Biochemist: The target is the sulfurtransferase-like selenium metabolism protein YedF, from Fusobacteriaceae.

Target sequence: MIKIDAIGQTCPMPVIMTKKALKNIIEGEIEVSIDNIISKENIEKFAKEMGFACTSILEDGVYKITIIKTSDAPKKSLAHSDNTVIVVEADAMGQGDLELGRTLIKGFFYTLTEMESLPKTIIFYNRGVFLVSEIQDSIEDLKVLEERGVEILSCGACVNFYNLQNSVKVGKITNMLNIIETQMNATRIIKP

Starting minibinder sequence: QSYLEKLSYIDFYLIRRELFRRADERMEEEGVSSLSEEVVREIIEEVLADFSDFVADLSSEQREELRERLLERWAFPMQLRRLFYNQ

Here is the predicted structure of the unmutated complex.
Amino acid sequence: MIKIDAIGQTCPMPVIMTKKALKNIIEGEIEVSIDNIISKENIEKFAKEMGFACTSILEDGVYKITIIKTSDAPKKSLAHSDNTVIVVEADAMGQGDLELGRTLIKGFFYTLTEMESLPKTIIFYNRGVFLVSEIQDSIEDLKVLEERGVEILSCGACVNFYNLQNSVKVGKITNMLNIIETQMNATRIIKP
Amino acid sequence: QSYLEKLSYIDFYLIRRELFRRADERMEEEGVSSLSEEVVREIIEEVLADFSDFVADLSSEQREELRERLLERWAFPMQLRRLFYNQ
Repeated sequence: MIKIDAIGQTCPMPVIMTKKALKNIIEGEIEVSIDNIISKENIEKFAKEMGFACTSILEDGVYKITIIKTSDAPKKSLAHSDNTVIVVEADAMGQGDLELGRTLIKGFFYTLTEMESLPKTIIFYNRGVFLVSEIQDSIEDLKVLEERGVEILSCGACVNFYNLQNSVKVGKITNMLNIIETQMNATRIIKP
Repeated sequence: QSYLEKLSYIDFYLIRRELFRRADERMEEEGVSSLSEEVVREIIEEVLADFSDFVADLSSEQREELRERLLERWAFPMQLRRLFYNQ
């Protein structure tokens, strides 16, 4: 457990010290000691916004805030932001003409790169896994989205079915359980 | 795409956005719905000159690959425009 002594520090130093400590670890627990309510509230707000578990106690005028960062679930902004999940089940947008649909799905990702408000997660399964493996325009746009904080997940069984195990260029492989849980936790689902 | 060994996807994206912005601006100023390949290549050279620090480490072959890829990415918006405006 990492201990941070921020007693005697004025705003914004305790929050900055906390942010630095949390950025320097992949997972673990930190304890922050502070002596004022404003810094306590700001640190708790920051932890909540980042999705970290946070508890505090007050002992003799000192707030001791415990923040837990886990490696398996960075819960970015789930408490105060839209959790939009995009589910891409095919290598085309819509159920009509295939040539048009293939053009439209490229435009869909291109347009996402131009937006300020982004989905939290994009999930690919069935023929959608070709878009993370073989379609260069889509791969480029998806890599930009990933660097901007969008989580990109592809169904492992689907990748294996299409023999794309060595071809996936962006995102991570996941399973059916995570695909279902991600959708069940979404505030909005978009299926292009 | 050998230029991606030295140019990040974000840097490419920033260059592409500026290209598209200038191309859209040119089309609006001229009252046209498309630009010739020659005009788009001209705009590409202007953008790359203004982004010279981003592309300084590219070889001449890598720069040519980048030019061609930018032109290919531009062609996609024109394909989409044709589907919606020139039915």

Structural biologist: The structures and the outcomes drawn from comparing them are all computed predictions, not measurements.

Biochemist: What happens with Arg69 to Asn, in the binder's helix 4? The arginine lies against target Gln136 and forms salt bridges with Asp137 and Glu140.

Structural biologist: The mutant ranks worse and cannot be placed reliably on the target. Asparagine is short and neutral, so it probably cannot replace those salt bridges. The starting sequence remains the working design.

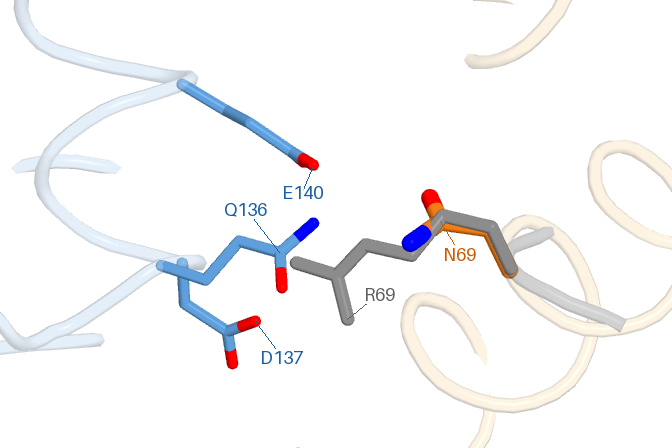
Arg69 to Asn on the earlier pose, with the old side chain gray, the new one orange, and target Gln136, Asp137 and Glu140 blue. Each close-up shows one of several predicted models, with close polar atoms joined by dashes; a bond that most other predictions lack is treated as absent in the text.

Biochemist: What about Tyr13 to Met, Arg17 to Lys and Arg69 to Lys together? In helix 2, Tyr13 touches target Thr113 and Val144 and hydrogen bonds to the Thr113 backbone, while Arg17 pairs with target Glu114.

Structural biologist: Predicted affinity is much lower, with no dependable pose, so all three are dropped. Both lysines keep the positive charge, suggesting that arginine's shape or the tyrosine matters, but their effects cannot be separated.

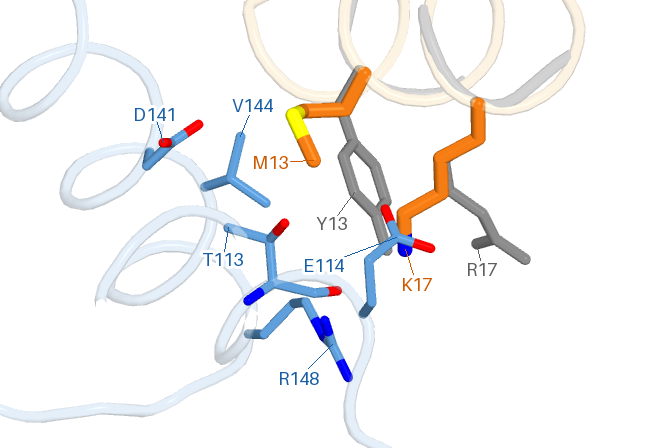
Tyr13 to Met and Arg17 to Lys on the earlier pose, near target Thr113, Glu114 and Val144.

Biochemist: And Arg26 to Leu, at a helix 2 position with no consistent target contact?

Structural biologist: It is predicted to be harmless but no better, so the working design stays. Leucine doesn't engage the target either. Binder Arg17 loses its salt bridge to target Glu114, apparently at little cost.

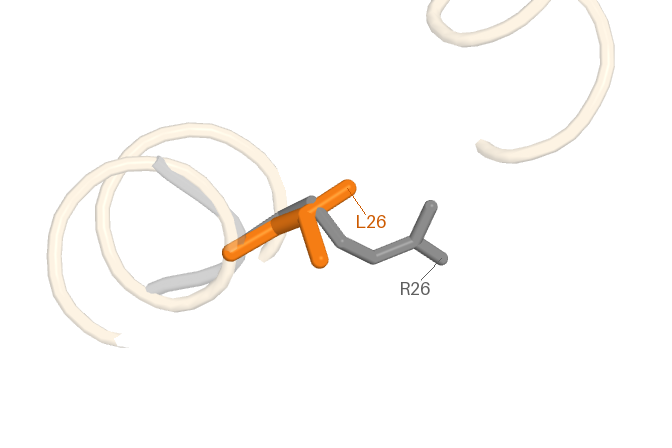
Arg26 to Leu, with no target residue near enough to draw.

Biochemist: Arg16, in helix 2, rests on target Tyr110, hydrogen bonds to Thr113 and bridges Glu114 and Asp141. How does Arg16 to Leu fare?

Structural biologist: It ranks far worse, and Arg16 stays. The mutant's placement is uncertain, but leucine offers neither charge nor side-chain hydrogen bonds, so it probably leaves that polar patch unsatisfied.

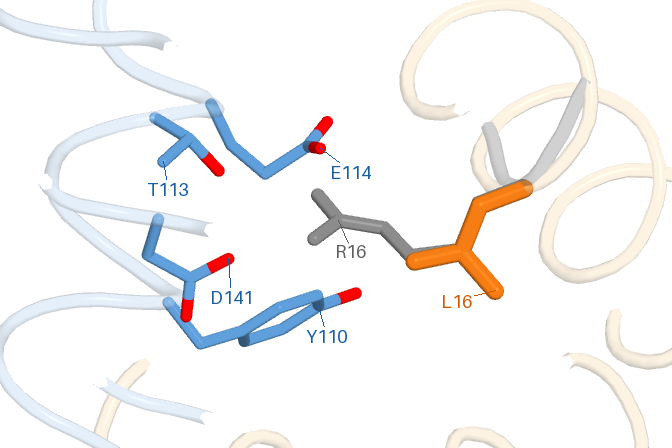
Arg16 to Leu on the earlier pose, with target Tyr110, Thr113, Glu114 and Asp141.

Biochemist: What does Ile10 to Met do? This helix 2 isoleucine touches target Glu147.

Structural biologist: Predicted affinity is higher, and Met10 joins the working design. It keeps the Glu147 contact and adds target Met50, perhaps because a flexible, unbranched chain reaches farther. The gain comes even though binder Tyr13 loses its packing against target Thr113, and binder Arg17 its bridge to Glu114.

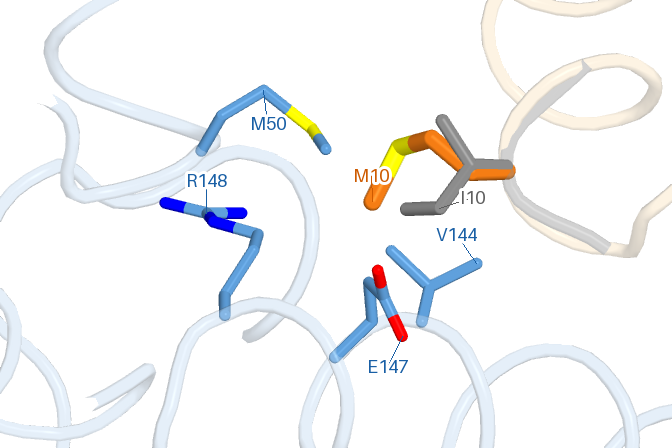
Ile10 to Met, with target Met50, Val144, Glu147 and Arg148.

Biochemist: Suppose Phe51 to Tyr, Arg69 to Leu and Leu80 to Ala come together. Phe51, in helix 3, contacts target Ile16, Arg69 holds its two acidic partners, and Leu80, in helix 4, grazes target Gly107.

Structural biologist: The combination is predicted to be very harmful, yields no trustworthy pose and is discarded. Losing the charge at binder position 69 is a plausible cause, though the other mutations may contribute.

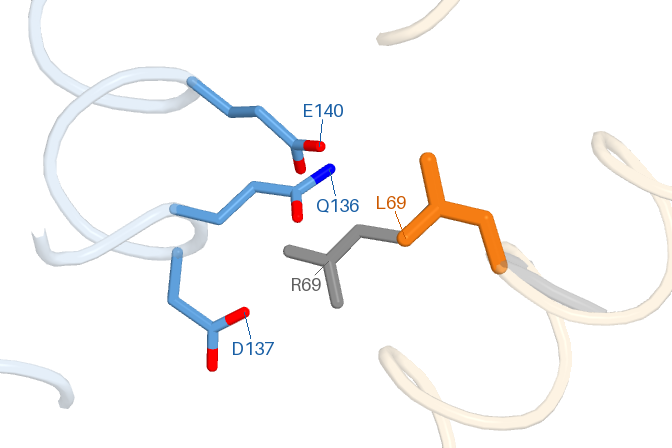
Arg69 to Leu on the earlier pose, with target Gln136, Asp137 and Glu140.

Biochemist: How about Arg69 to Thr alone, replacing the partner of target Asp137 and Glu140?

Structural biologist: That ranks far worse, with no reliable placement, and the arginine is retained. Threonine's hydroxyl is presumably a poor substitute for a long, charged side chain spanning two carboxylates.

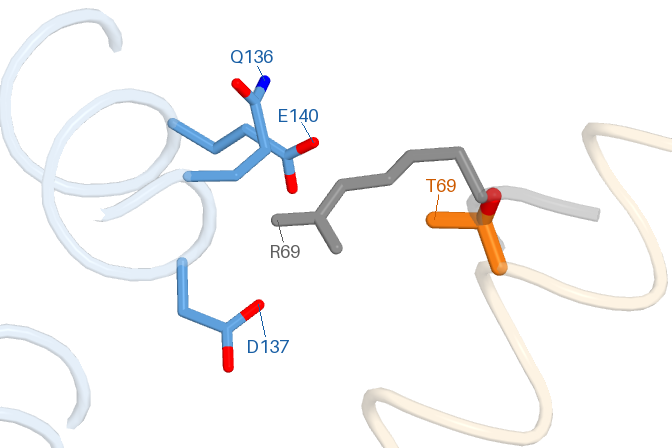
Arg69 to Thr, with target Gln136, Asp137 and Glu140.

Biochemist: And Tyr13 to Ile? The tyrosine currently touches target Val144 and hydrogen bonds to the Thr113 backbone.

Structural biologist: Predicted affinity is lower, so Tyr13 stays. Isoleucine still touches Val144 but loses the hydrogen bond, a likely part of the cost. Binder Met10 also leaves target Glu147. Binder Arg17 gains bonds to the target's Thr113 backbone and Glu114, but approaches the like-charged Arg148.

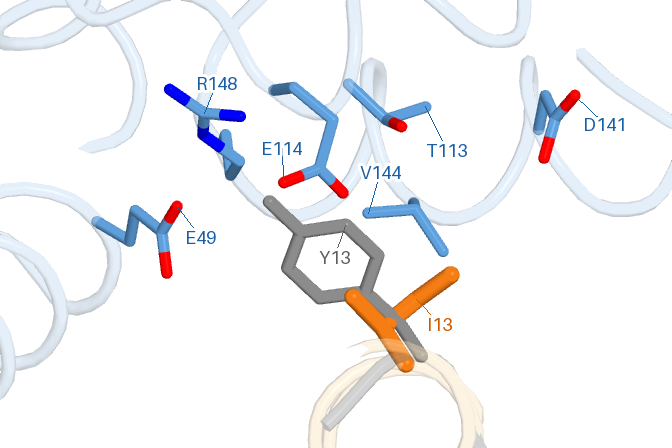
Tyr13 to Ile, with target residues including Thr113, Glu114, Val144 and Arg148.

Biochemist: What does Arg69 to Asn do now that the binder carries Met10? The arginine still meets target Gln136, Asp137 and Glu140.

Structural biologist: Here it is predicted to be very harmful and is again rejected. No convincing pose emerges, which suggests that Met10 cannot compensate for the missing salt bridges.

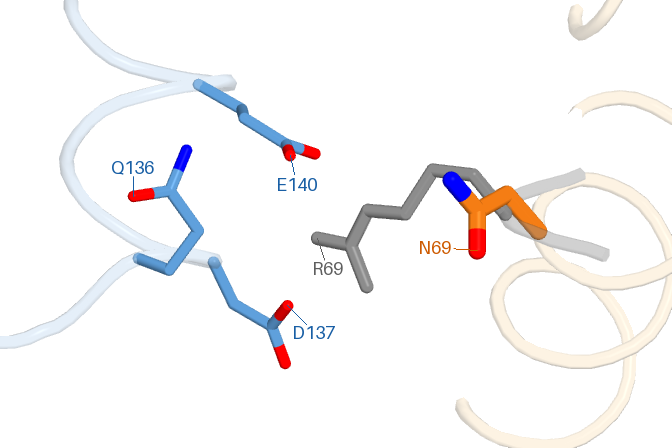
Arg69 to Asn, with target Gln136, Asp137 and Glu140.

Biochemist: Consider Leu4 to Phe in helix 1, Arg26 to Leu in helix 2 and Pro77 to Arg in helix 4. None of the old residues has a lasting target contact.

Structural biologist: This mutant ranks far better, and all three enter the working design. Phe4 lies against target Glu140 and Arg77 against target Tyr110, while Leu26 remains unengaged. Binder Tyr13 also picks up target Glu49, and binder Glu18 target Pro12. The added surface may help, and removing proline may steady helix 4, but no single mutation can take the credit.

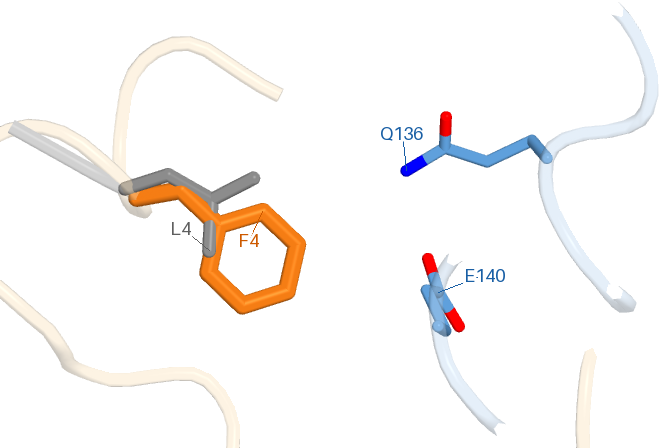
Leu4 to Phe, with target Gln136 and Glu140.

Biochemist: What about Glu28 to Ala? That helix 2 glutamate has no regular partner on the target.

Structural biologist: Predicted affinity is essentially unchanged, and the mutation isn't adopted. Alanine finds no partner either, as expected for a position outside the interface.

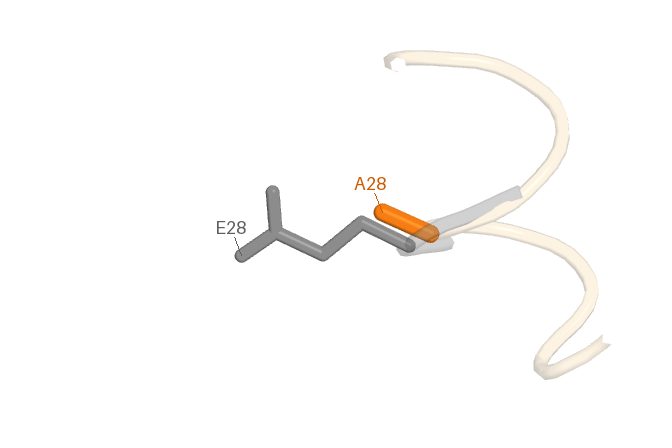
Glu28 to Ala, with no target residue close enough to show.

Biochemist: How do Asp11 to Gly, Leu14 to Lys and Phe54 to Val fare together? In helix 2, Asp11 forms a salt bridge with target Lys19, and Leu14 touches target Lys19 and Phe46. Phe54, in helix 3, meets target Ile16 and Lys19.

Structural biologist: The mutant ranks about the same, so the working design stands. None of the new residues holds a target contact. Binder Met10 trades target Met50 for Val144, while binder Tyr13 leaves target Glu49, touches Thr113 and hydrogen bonds to Arg148. The lost contacts may be dispensable, or offset by these gains.

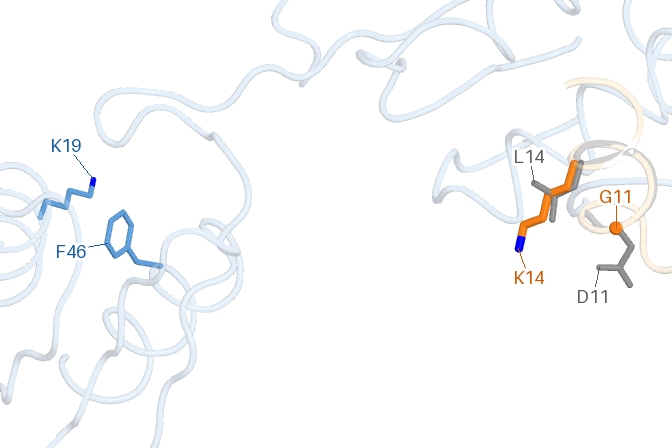
Leu14 to Lys and Asp11 to Gly, with target Lys19 and Phe46.

Biochemist: And Arg69 to Tyr, putting a large polar ring where arginine bridges target Asp137 and Glu140?

Structural biologist: Predicted affinity is far lower, and Arg69 stays. Tyrosine touches and hydrogen bonds to Glu140, but both salt bridges vanish. Binder Arg16 and Arg73 also lose bridges to target Glu114 and Glu140, respectively, although binder Arg77 gains one to Glu114. A neutral hydrogen bond donor seems insufficient for this acidic patch.

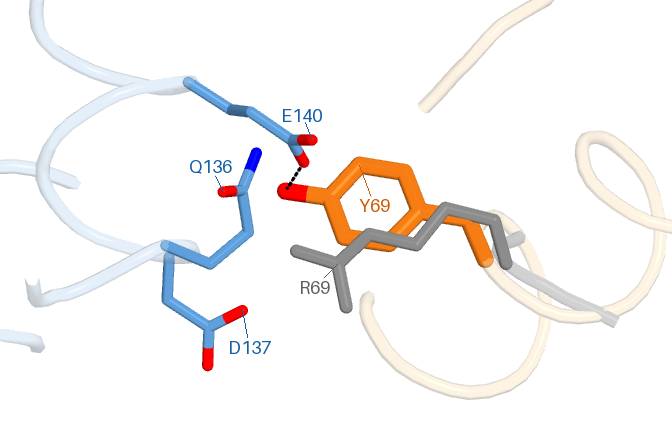
Arg69 to Tyr, with target Gln136, Asp137 and Glu140.

Biochemist: Arg22, in helix 2, only brushes target Cys11 and Pro12. What follows from Arg22 to Glu?

Structural biologist: The charge reversal is predicted to be harmless, without a gain, and isn't kept. Glutamate makes no stable contact, so that light touch probably contributes little.

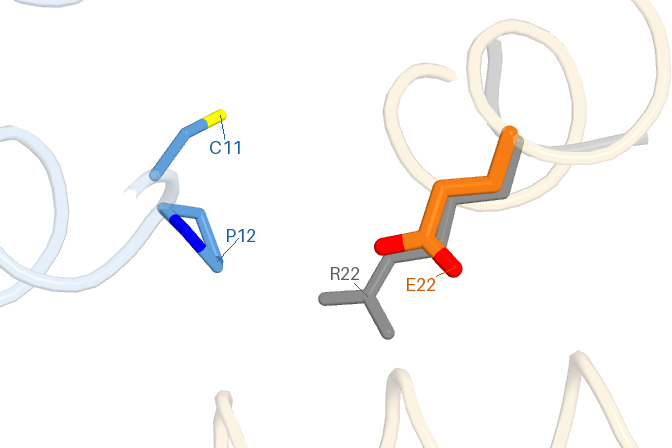
Arg22 to Glu, with target Cys11 and Pro12.

Biochemist: What about Phe54 to Ala alone, removing the ring that rests on target Ile16 and Lys19?

Structural biologist: It ranks better and becomes part of the working design. Alanine has no steady contact itself. Elsewhere, binder Met10 exchanges target Met50 for Arg148, and binder Phe12 gains target Glu140. Binder Tyr13 settles against target Thr113 and loses its hydrogen bond to Glu49, while binder Asp11 loses its bridge to target Lys19. The binder may seat differently without the ring, but the contacts don't clearly explain the gain.

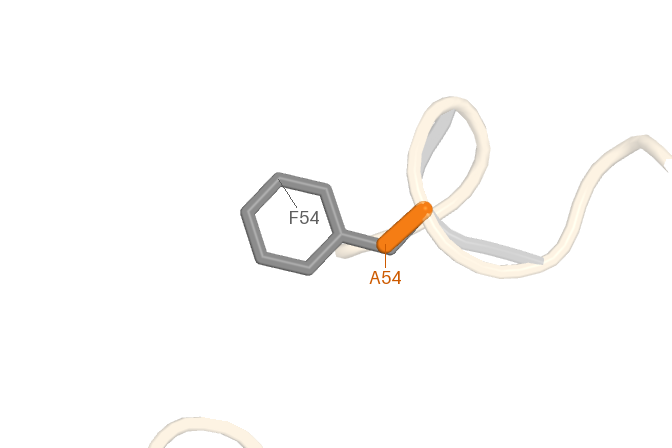
Phe54 to Ala, with no target residue within drawing range.

Biochemist: And Tyr3 to Gln? That helix 1 tyrosine just skims target Glu140.

Structural biologist: The ranking hardly moves, so Tyr3 remains. Glutamine has no persistent contact, and binder Arg17 loses a hydrogen bond to the backbone of target Thr10. Neither lost interaction appears essential.

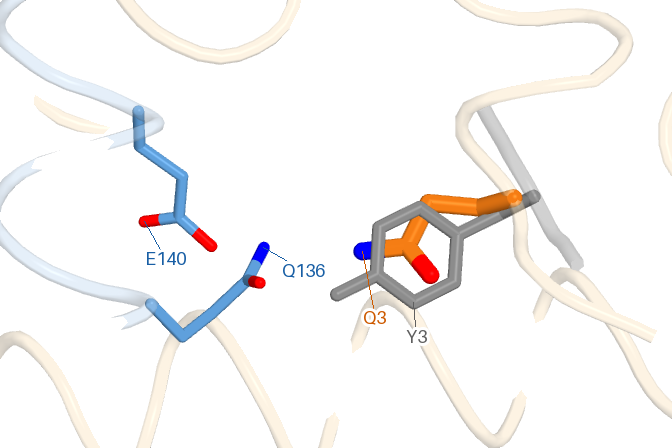
Tyr3 to Gln, with target Gln136 and Glu140.

Biochemist: Take Tyr3 to Asn at that same position, with Tyr13 to Phe and Phe76 to Gln. Tyr13 touches target Thr113 and Val144 and hydrogen bonds to the Thr113 backbone and Glu114. Phe76, in helix 4, covers target Thr103, Lys106 and Gly107.

Structural biologist: Together they are predicted to be very harmful, and none is kept. Asn3 is unengaged, Phe13 keeps the packing without the hydrogen bonds, and Gln76 touches target Asp137 instead of the old patch. Binder Phe4 also loses target Glu140. The missing hydroxyl at binder position 13 and the missing ring at 76 are both plausible causes.

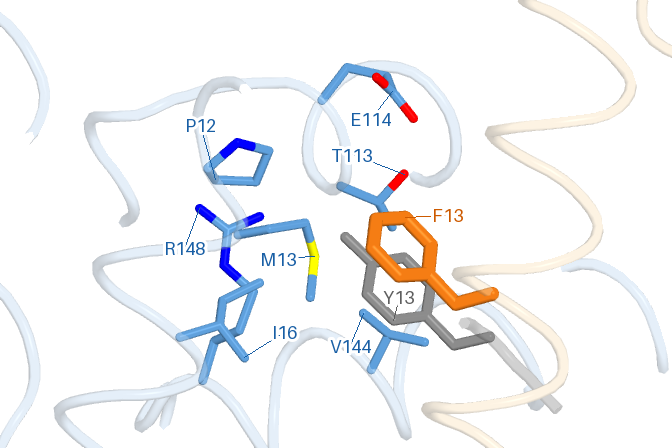
Tyr13 to Phe, with target residues including Thr113, Glu114 and Val144.

Biochemist: What about Arg16 to Lys, Arg73 to Lys and Leu83 to Phe? Arg16 still engages target Tyr110, Thr113, Glu114 and Asp141. In helix 4, Arg73 touches target Asp137 and bridges Glu140 and Asp141, while Leu83 meets target Leu100.

Structural biologist: The mutant ranks far worse, leaving the working design unchanged. Lys16 keeps only the Asp141 bridge, Lys73 pairs with Asp137 and Glu140, and Phe83 touches target Leu100 and Thr103. Lysine probably cannot reproduce the network made by arginine's broad guanidinium group, though no mutation is isolated here.

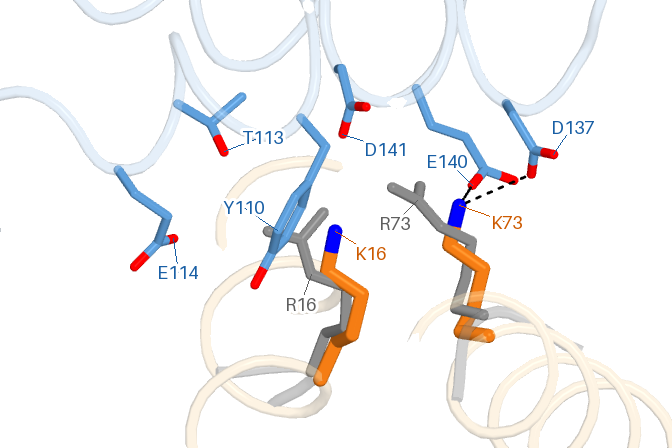
Arg16 to Lys and Arg73 to Lys, with target Tyr110, Thr113, Glu114, Asp137, Glu140 and Asp141.

Biochemist: Which design is best overall?

Structural biologist: The one carrying Leu4 to Phe, Ile10 to Met, Arg26 to Leu, Phe54 to Ala and Pro77 to Arg. It ranks far better than the start, and its interface is predicted with confidence.

Final sequence: QSYFEKLSYMDFYLIRRELFRRADELMEEEGVSSLSEEVVREIIEEVLADFSDAVADLSSEQREELRERLLERWAFRMQLRRLFYNQ

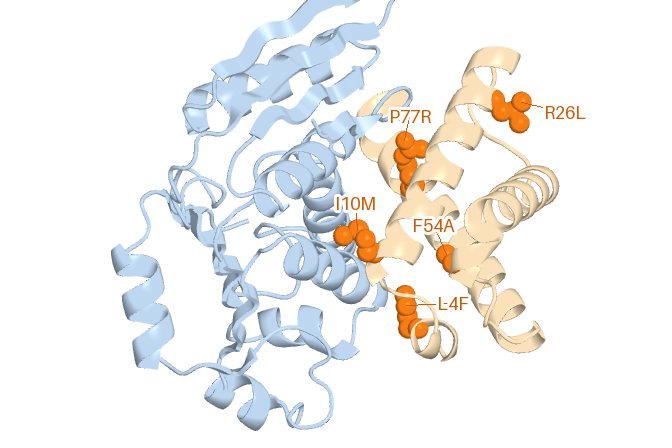
The final complex, with the target pale blue, the binder pale orange and the side chains that differ from the start as orange spheres.

Biochemist: So what does this target want from a binder?

Structural biologist: The predictions favor arginines at binder positions 16, 69 and 73, facing target Glu114, Asp137, Glu140 and Asp141. Single mutations support Arg16 and Arg69, while Arg73 changes only alongside others. They also favor tyrosine at binder position 13, combining packing on target Val144 with a hydrogen bond to the Thr113 backbone, and methionine over isoleucine at position 10, beside target Glu147.

Around that core, binder Phe20 and Arg77 meet target Tyr110, binder Phe76 covers the patch around target Gly107, and binder Phe4 meets target Glu140, though their individual contributions are unresolved. Alanine is preferred to phenylalanine at binder position 54, while single mutations at 3, 22, 26 and 28 make little difference. For predicted affinity, avoid neutral replacements for Arg16 or Arg69, don't assume lysine can stand in for arginine, and avoid giving up the hydrogen bonding of Tyr13.